The target is a DNA-binding MarR family transcriptional regulator from Cellulomonas.

Target sequence: MPTPSLASELRVAVGRASRRIRAERGEAGLPDNQFSVLLWIEKRGPLTPGQLAELERIQPPSMTRTVNCLAEDGLVSKAAHPTDGRAVVVSLTAAGKAEITETRRRRDTWLAVRLENLTADEQAHLAAATEILRRLADS

Starting minibinder sequence: SDAEDVLDPEGQRLAIALSRLFRKLAREGKLTPEVIQGLIDAAKKHGLRQLFNLFMKRKAKVEAELAQ

Structure prediction before any mutation:
């Protein structure tokens, strides 16, 4: 068997770690596809369902269903577009913002506990690796 | 459009708790008009206007469905 490349090992390790962290959302937390929509609106401000569909690379009817589920749960609101009365913009509600904050808190808490179980050297390596991973994701 | 609520940390905790309880009860099929009224009362008591409006709308929807 050929020795796995760094690219292959890193892809697998990062993927597994990310999935494990995302599982930490608490009782009645949002599925990943719904949570991702909230994060886009937090990052970009109000967006149309069409813009959200493009950002998520899914079909518009699927995004319409996701947005409607979030609205029915009170995590987003739909309003008339400020300059095009036929368009609808989707914004975070106070509950939607709180949901993002709570999910981040749970995930960060879970991870912080596990980082404390590492050696000082391992923590230093992860800190350095975090900067490298951010550059790779941004490039 | 509804004005966005401005929440202090206690209000944020309450909004999370009510929002997650609402979703849990919806998933379990337990959103009766009486249960939703409890959510309405809690949202009203704590000034959570967006949740209050959501729960009022859901109660009306559930009542309409039961009348059919």
């Amino acid at each position: 068997m050929p020795t796995p490349s760094l690219a292959s090992e890193l892809r697998v390790a990062v993927g597994r770690a990310s999935r494990r962290i995302r599982a930490e959302r608490g009782e009645a937390g949002l599925p990943d596809n719904q949570f991702s929509v909230l994060l886009w609106i937090e990052k970009r401000g109000p967006l149309t369902p069409g813009q959200l569909a493009e950002l998520e690379r899914i079909q518009p009817p699927s995004m319409t269903r996701t947005v409607n589920c979030l609205a029915e749960d009170g995590l987003v609101s739909k309003a008339a577009h400020p300059t095009d009365g036929r368009a609808v913009v989707v914004s975070l509600t106070a509950a939607g913002k709180a949901e993002i904050t709570e999910t981040r808190r749970r995930r960060d808490t879970w991870l912080a506990v596990r980082l404390e179980n590492l050696t000082a050297d391992e923590q230093a390596h992860l800190a350095a690796a975090t900067e490298i991973l951010r550059r790779l994701a941004d490039s | 459009s509804d004005a966005e609520d401005v929440l202090d940390p206690e209000g944020q905790r309450l909004a999370i708790a009510l929002s997650r309880l609402f979703r849990k009860l919806a998933r379990e099929g337990k959103l009766t008009p009486e249960v939703i009224q409890g959510l309405i009362d809690a949202a009203k008591k704590h000034g959570l206007r967006q949740l209050f409006n959501l729960f009022m709308k859901r109660k009306a929807k559930v009542e309409a469905e039961l009348a059919q």

All structures and binding effects below, however plausible, were computed rather than measured.

## Round 1: R23→S

Predicted affinity for R23→S was severely compromised. From binder helix 1, R23 had formed a salt bridge with target E99, hydrogen-bonded to the target's A28 backbone and lain against its L30 and D73. The serine variant could not be placed reliably, probably because serine lacks both the reach and the charge. The starting design remained the template, the best design so far and the basis for the next mutation.

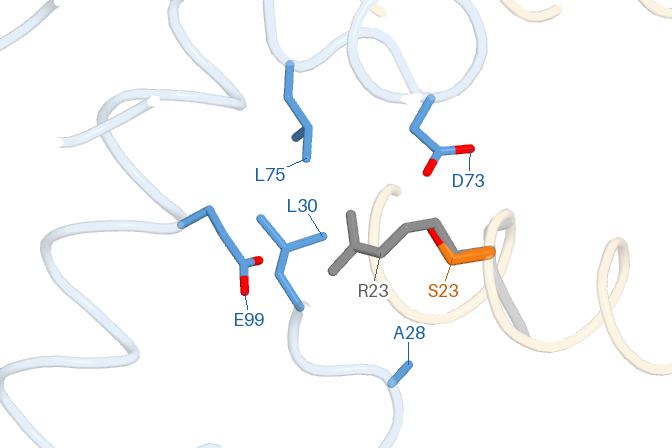
R23→S overlaid on the earlier pose near target A28, L30, D73 and E99, with the old side chain gray, the new one orange and target residues blue. Dashes in these pictures mark polar contacts in a single prediction; the text goes by what most predictions agree on, which may be fewer bonds.

## Round 2: L54→V

The L54→V variant was a keeper, predicted to bind better. In helix 3, leucine had touched target D73 and G74. Valine kept only G74, while binder L51 gained contact with target A95. A smaller side chain may have let the helix settle more comfortably. This variant became the template.

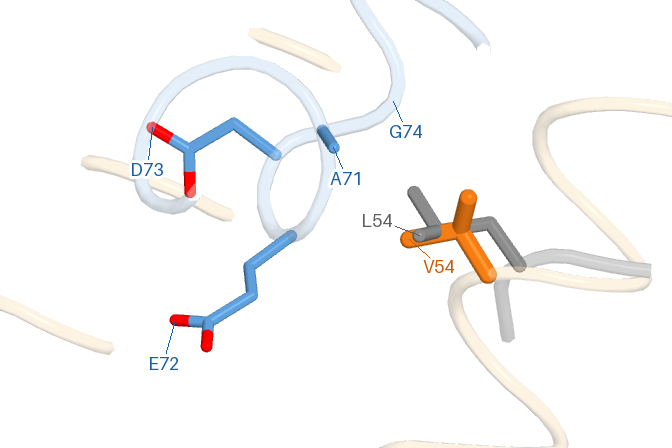
L54→V beside target D73 and G74.

## Round 3: K24→S

With K24→S installed, the design was predicted to be an equivalent binder. Lysine had rested against target E27 and paired with its charge, whereas serine only grazed target A28. That salt bridge appeared dispensable, and the template kept K24.

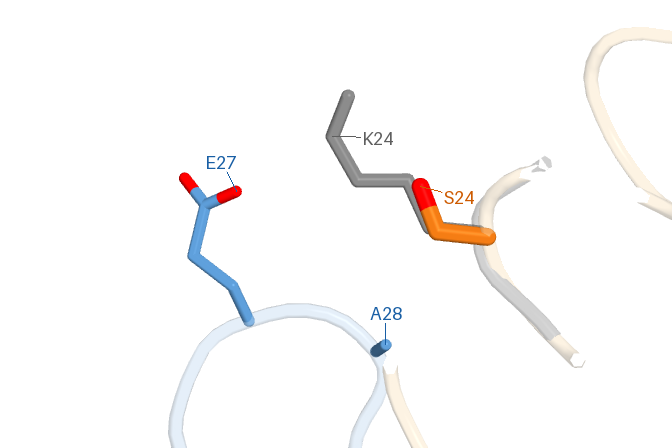
K24→S near target E27 and A28.

## Round 4: A26→K

All told, the A26→K variant was predicted to bind more strongly. Alanine, in helix 1, had made no lasting contact. Lysine reached target D73 to form a salt bridge, and binder R27 gained another with target E27. A long, positive side chain evidently suited this acidic surface, and the mutation was carried forward.

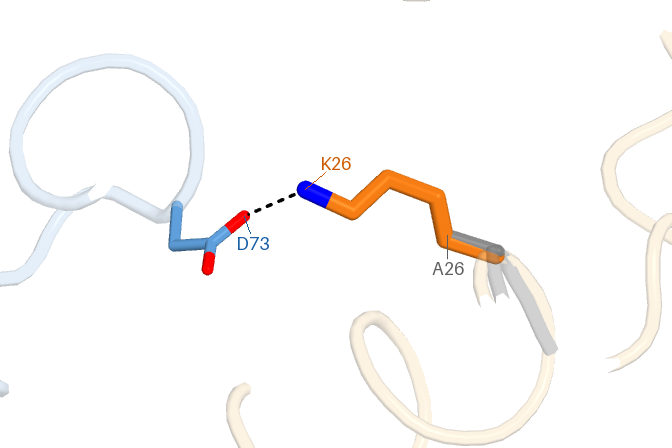
A26→K with target D73.

## Round 5: F22→M

Modelled binding by the F22→M variant trailed that of the template. Phenylalanine had only brushed target E72 and D73. Methionine settled against D73, which also gained a salt bridge from binder R58. These added contacts did not explain the decline, and F22 stayed.

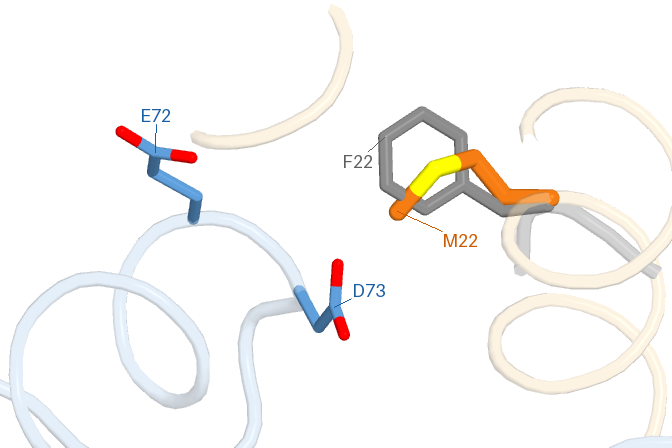
F22→M near target E72 and D73.

## Round 6: R20→H

The R20→H mutation reduced predicted affinity and was discarded. In helix 1, arginine had formed a salt bridge with target E99 and hydrogen bonds to the target's T103 and its R25 and E27 backbone, despite the like charge of target R106 nearby. Histidine retained contact with target A28 but otherwise offered only a hydrogen bond to E99. Binder K24 and R27 also lost hold of target E27. The shorter, mostly neutral ring was probably a poor substitute for arginine's extended charge.

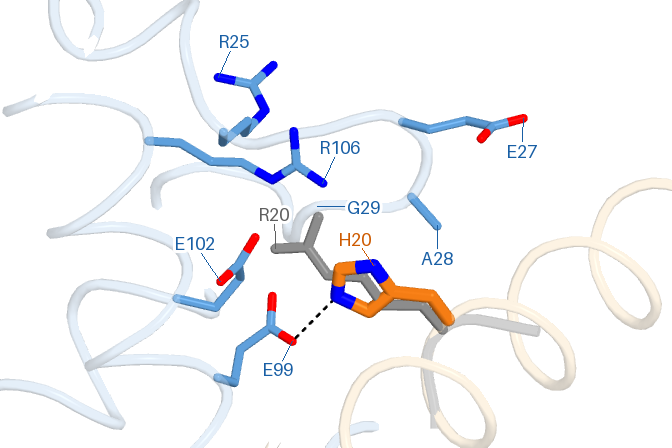
R20→H among target R25, E27, A28, E99 and R106.

## Round 7: R27→Q

Computed affinity for R27→Q was essentially unaltered. Glutamine gave up arginine's salt bridge with target E27 and found no stable partner. Binder K24 paired with E27 instead, which may have compensated. The template retained R27.

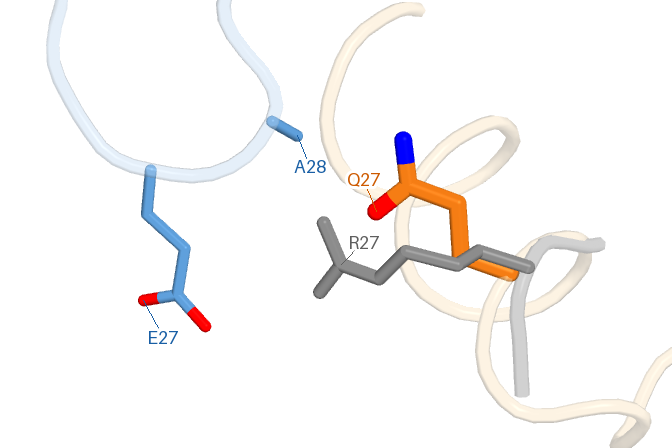
R27→Q near target E27 and A28.

## Round 8: D5→E

The D5→E variant was one to keep, with better predicted binding. In the binder's N-terminal loop, aspartate had scarcely reached target A94, whereas glutamate rested against it. Since the charge was unchanged, the extra methylene group was the likely benefit. E5 joined V54 and K26 in the template.

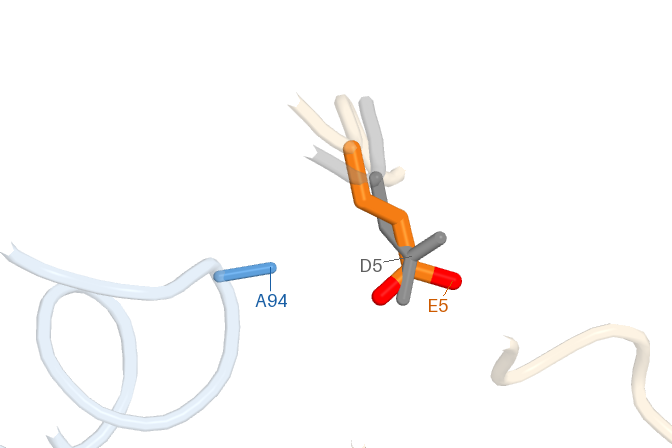
D5→E beside target A94.

## Round 9: Q50→F

With Q50→F installed, the design was modelled as an inferior binder. Glutamine, in helix 3, had lain against target T93 and hydrogen-bonded to the backbone of target A94. Phenylalanine touched target G74, S77 and T93, but its ring could not supply that bond. Broader contact apparently did not repay the loss, so Q50 stayed.

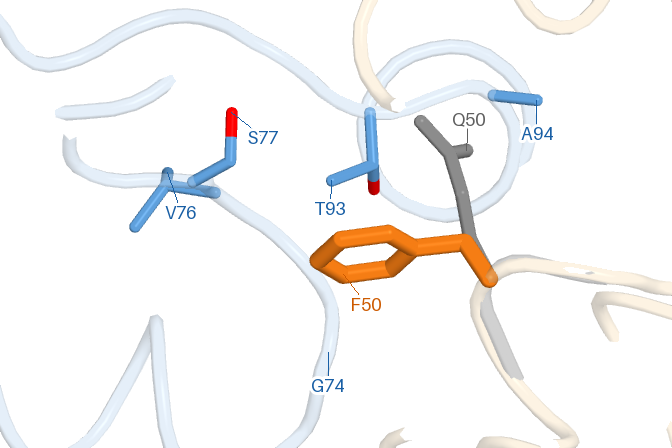
Q50→F among target G74, S77, T93 and A94.

## Round 10: A3→E

Overall, the A3→E variant was predicted to bind no differently. Neither residue engaged the target consistently from this loop position, so the added charge presumably had little to act on. The template was unchanged.

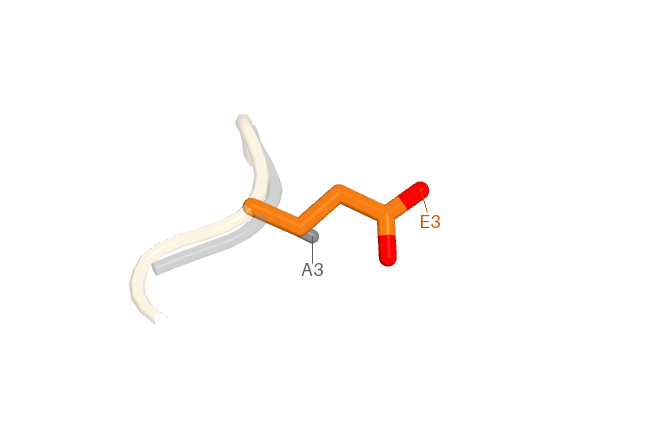
A3→E, with no target residue close enough to be drawn.

## Round 11: L51→Y

Predicted binding by the L51→Y variant fell far behind that of the template. Tyrosine still met target A95, as leucine had, but other contacts disappeared: binder E5 with target A94, binder Q50's hydrogen bond to the A94 backbone, and binder V54 with target G74. The bulky ring may have wedged helix 3 away from the surface. L51 was retained.

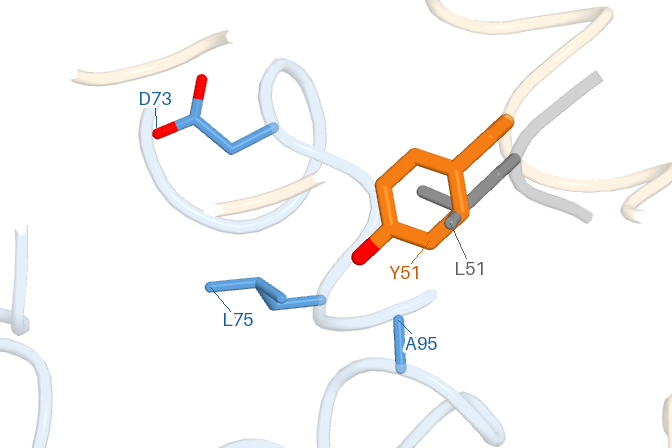
L51→Y near target D73, L75 and A95.

## Round 12: R20→A

The R20→A mutation sharply reduced computed affinity and was rejected. Alanine merely skimmed target A28, with none of arginine's polar contacts. Binder R23 gained contact with A28, but binder E5, I16 and K24 parted from target A94, E99 and E27, respectively. Histidine had at least kept a hydrogen bond to E99, which may explain its milder penalty.

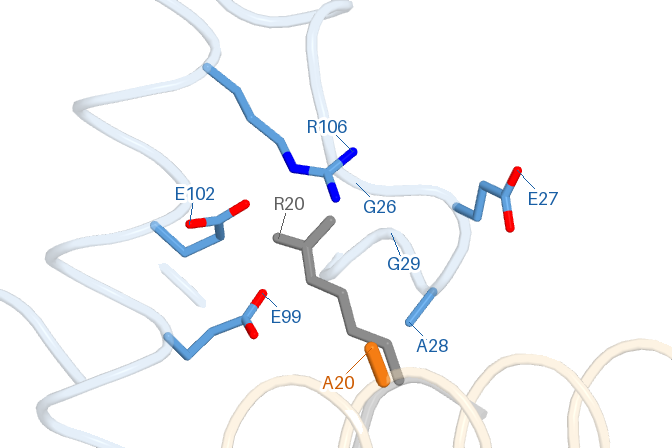
R20→A among target E27, A28, E99 and R106.

## Round 13: V54→S

Expected affinity for V54→S was about the same as the template's. Serine traded valine's packing against target G74 for a hydrogen bond to its backbone, while binder R58 and K61 gained salt bridges with target D73 and E72, respectively. Taken with leucine's poorer showing, this suggested that small size mattered more here than hydrophobicity. V54 stayed.

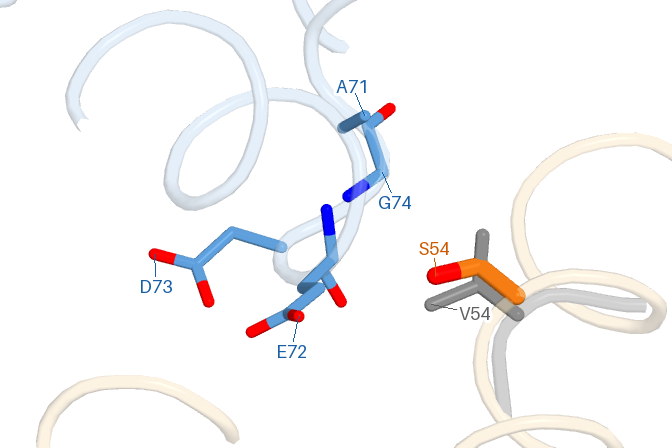
V54→S beside target E72, D73 and G74.

## Round 14: Q50→E

The Q50→E variant brought neither gain nor loss in predicted binding. Glutamate, close to glutamine in shape, preserved both the contact with target T93 and the hydrogen bond to the target's A94 backbone that phenylalanine had lost. The template kept glutamine.

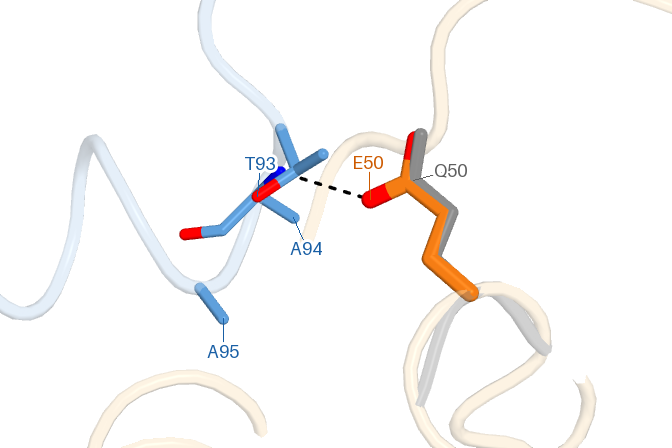
Q50→E near target T93, A94 and A95.

## Round 15: R58→K

With R58→K in place, the design was computed to be a comparable binder. In the template, arginine only brushed target E72, and lysine made no persistent contact. There seemed to be little to lose at this helix 3 position, and R58 remained.

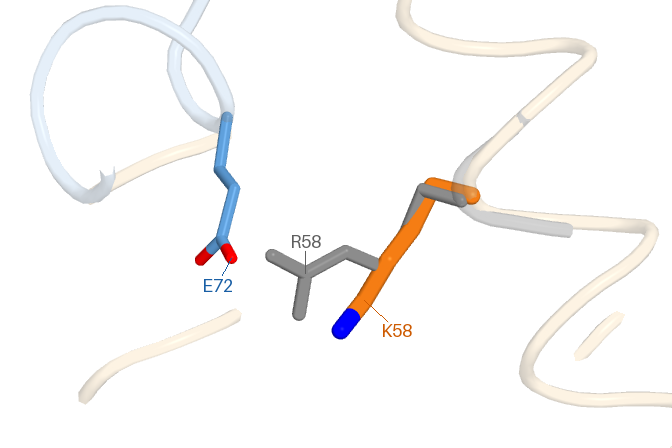
R58→K with target E72.

## Round 16: K24→Y

On balance, the K24→Y variant was expected to bind much as the template did. Tyrosine leaned against target E27 just as lysine had. With serine also tolerated earlier, position 24 appeared undemanding about size and charge. The mutation was not adopted.

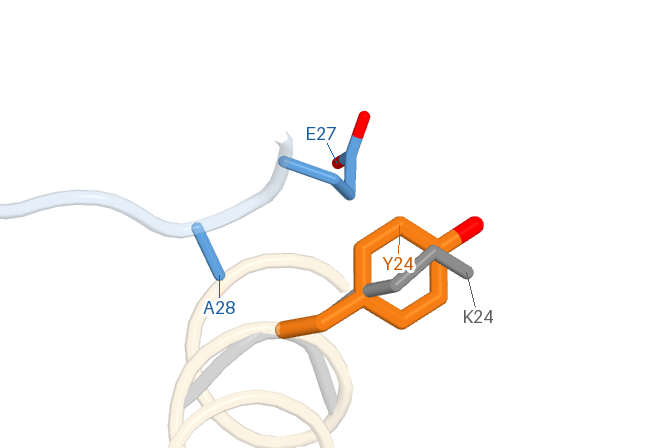
K24→Y beside target E27 and A28.

## Round 17: I16→L

Modelled binding by the I16→L variant resembled that of the template, which kept I16. Both isomers lay across target A98, E99 and E102. Binder R23 gained contact with target L75, while binder R20 lost its hydrogen bonds to target R25, E27 and T103. Those bonds may therefore have mattered less than R20's salt bridge with E99.

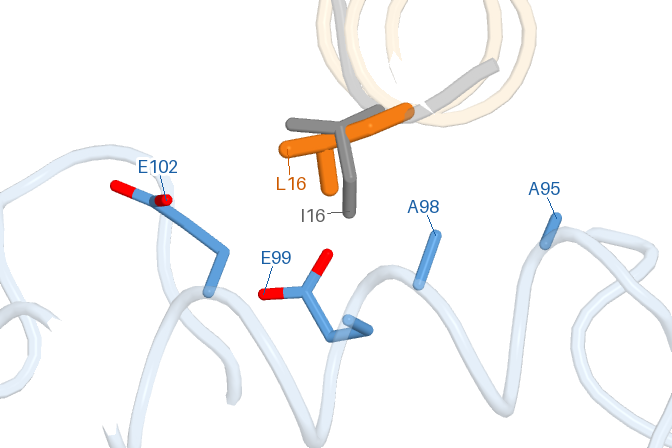
I16→L against target A98, E99 and E102.

## Round 18: K57→R

The K57→R mutation was neutral for predicted affinity. The exchange conserved a positive charge on helix 3, and neither side chain held a contact with the target. The template stayed as it was.

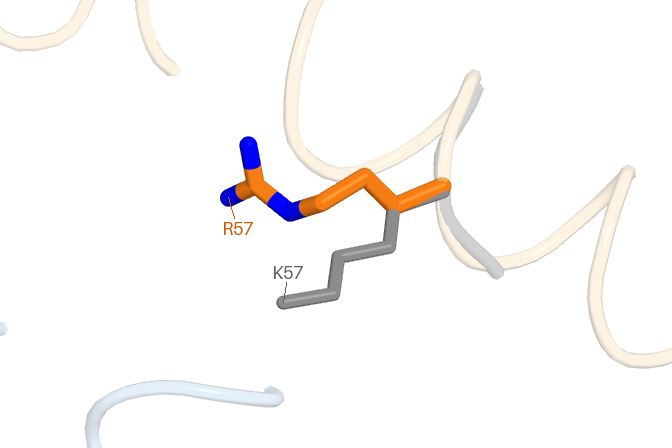
K57→R, with no target residue near enough to show.

## Round 19: Q50→K

Predicted affinity for Q50→K was compromised. Lysine still touched target T93 but, like phenylalanine, lost the hydrogen bond to the target's A94 backbone. Glutamine and glutamate both carry a side-chain oxygen that can accept a bond from a backbone NH, so an acceptor was probably what this position needed. Q50 was retained.

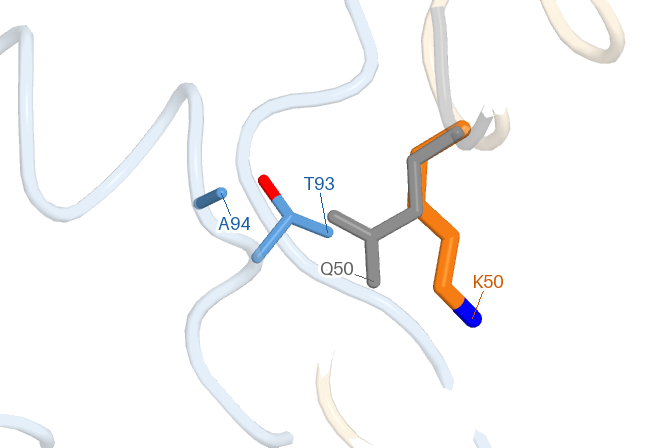
Q50→K near target T93 and A94.

## The final design and the target's preferences

The best design overall carried D5→E/A26→K/L54→V. It was predicted to bind far better than the starting design, and its interface was modelled with confidence.

Final sequence: SDAEEVLDPEGQRLAIALSRLFRKLKREGKLTPEVIQGLIDAAKKHGLRQLFNVFMKRKAKVEAELAQ

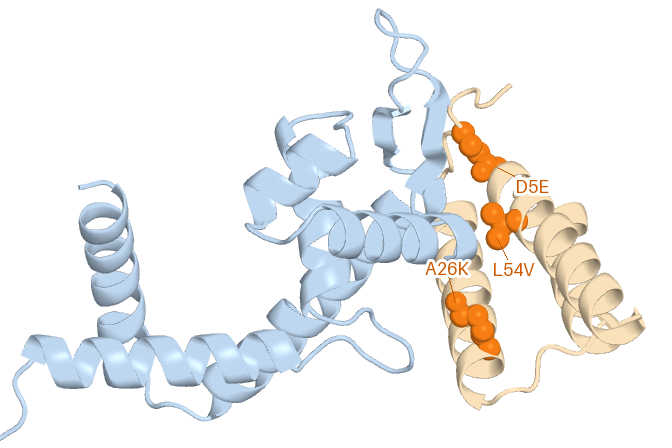
The final complex, with the target pale blue, the binder pale orange and the side chains of D5→E/A26→K/L54→V as orange spheres.

The predictions favored long, positive side chains on binder helix 1, facing the target's acidic surface. Arginines at 20 and 23, both paired with target E99, appeared to anchor the interface, and lysine at 26 added a salt bridge to target D73. Either isoleucine or leucine served at binder position 16.

On helix 3, the predictions favored a hydrogen-bond acceptor at 50 (glutamine or glutamate), leucine at 51 against target A95, and a small residue at 54 (valine or serine) beside target G74. In the binder's N-terminal loop, glutamate at 5 was preferred to aspartate. Binder positions 3, 24, 27, 57 and 58 tolerated the mutations tried.

For predicted affinity, the binder changes to avoid were shortening R20 or R23, removing the acceptor at 50, placing bulkier residues at 51 or 54, and exchanging F22 for methionine.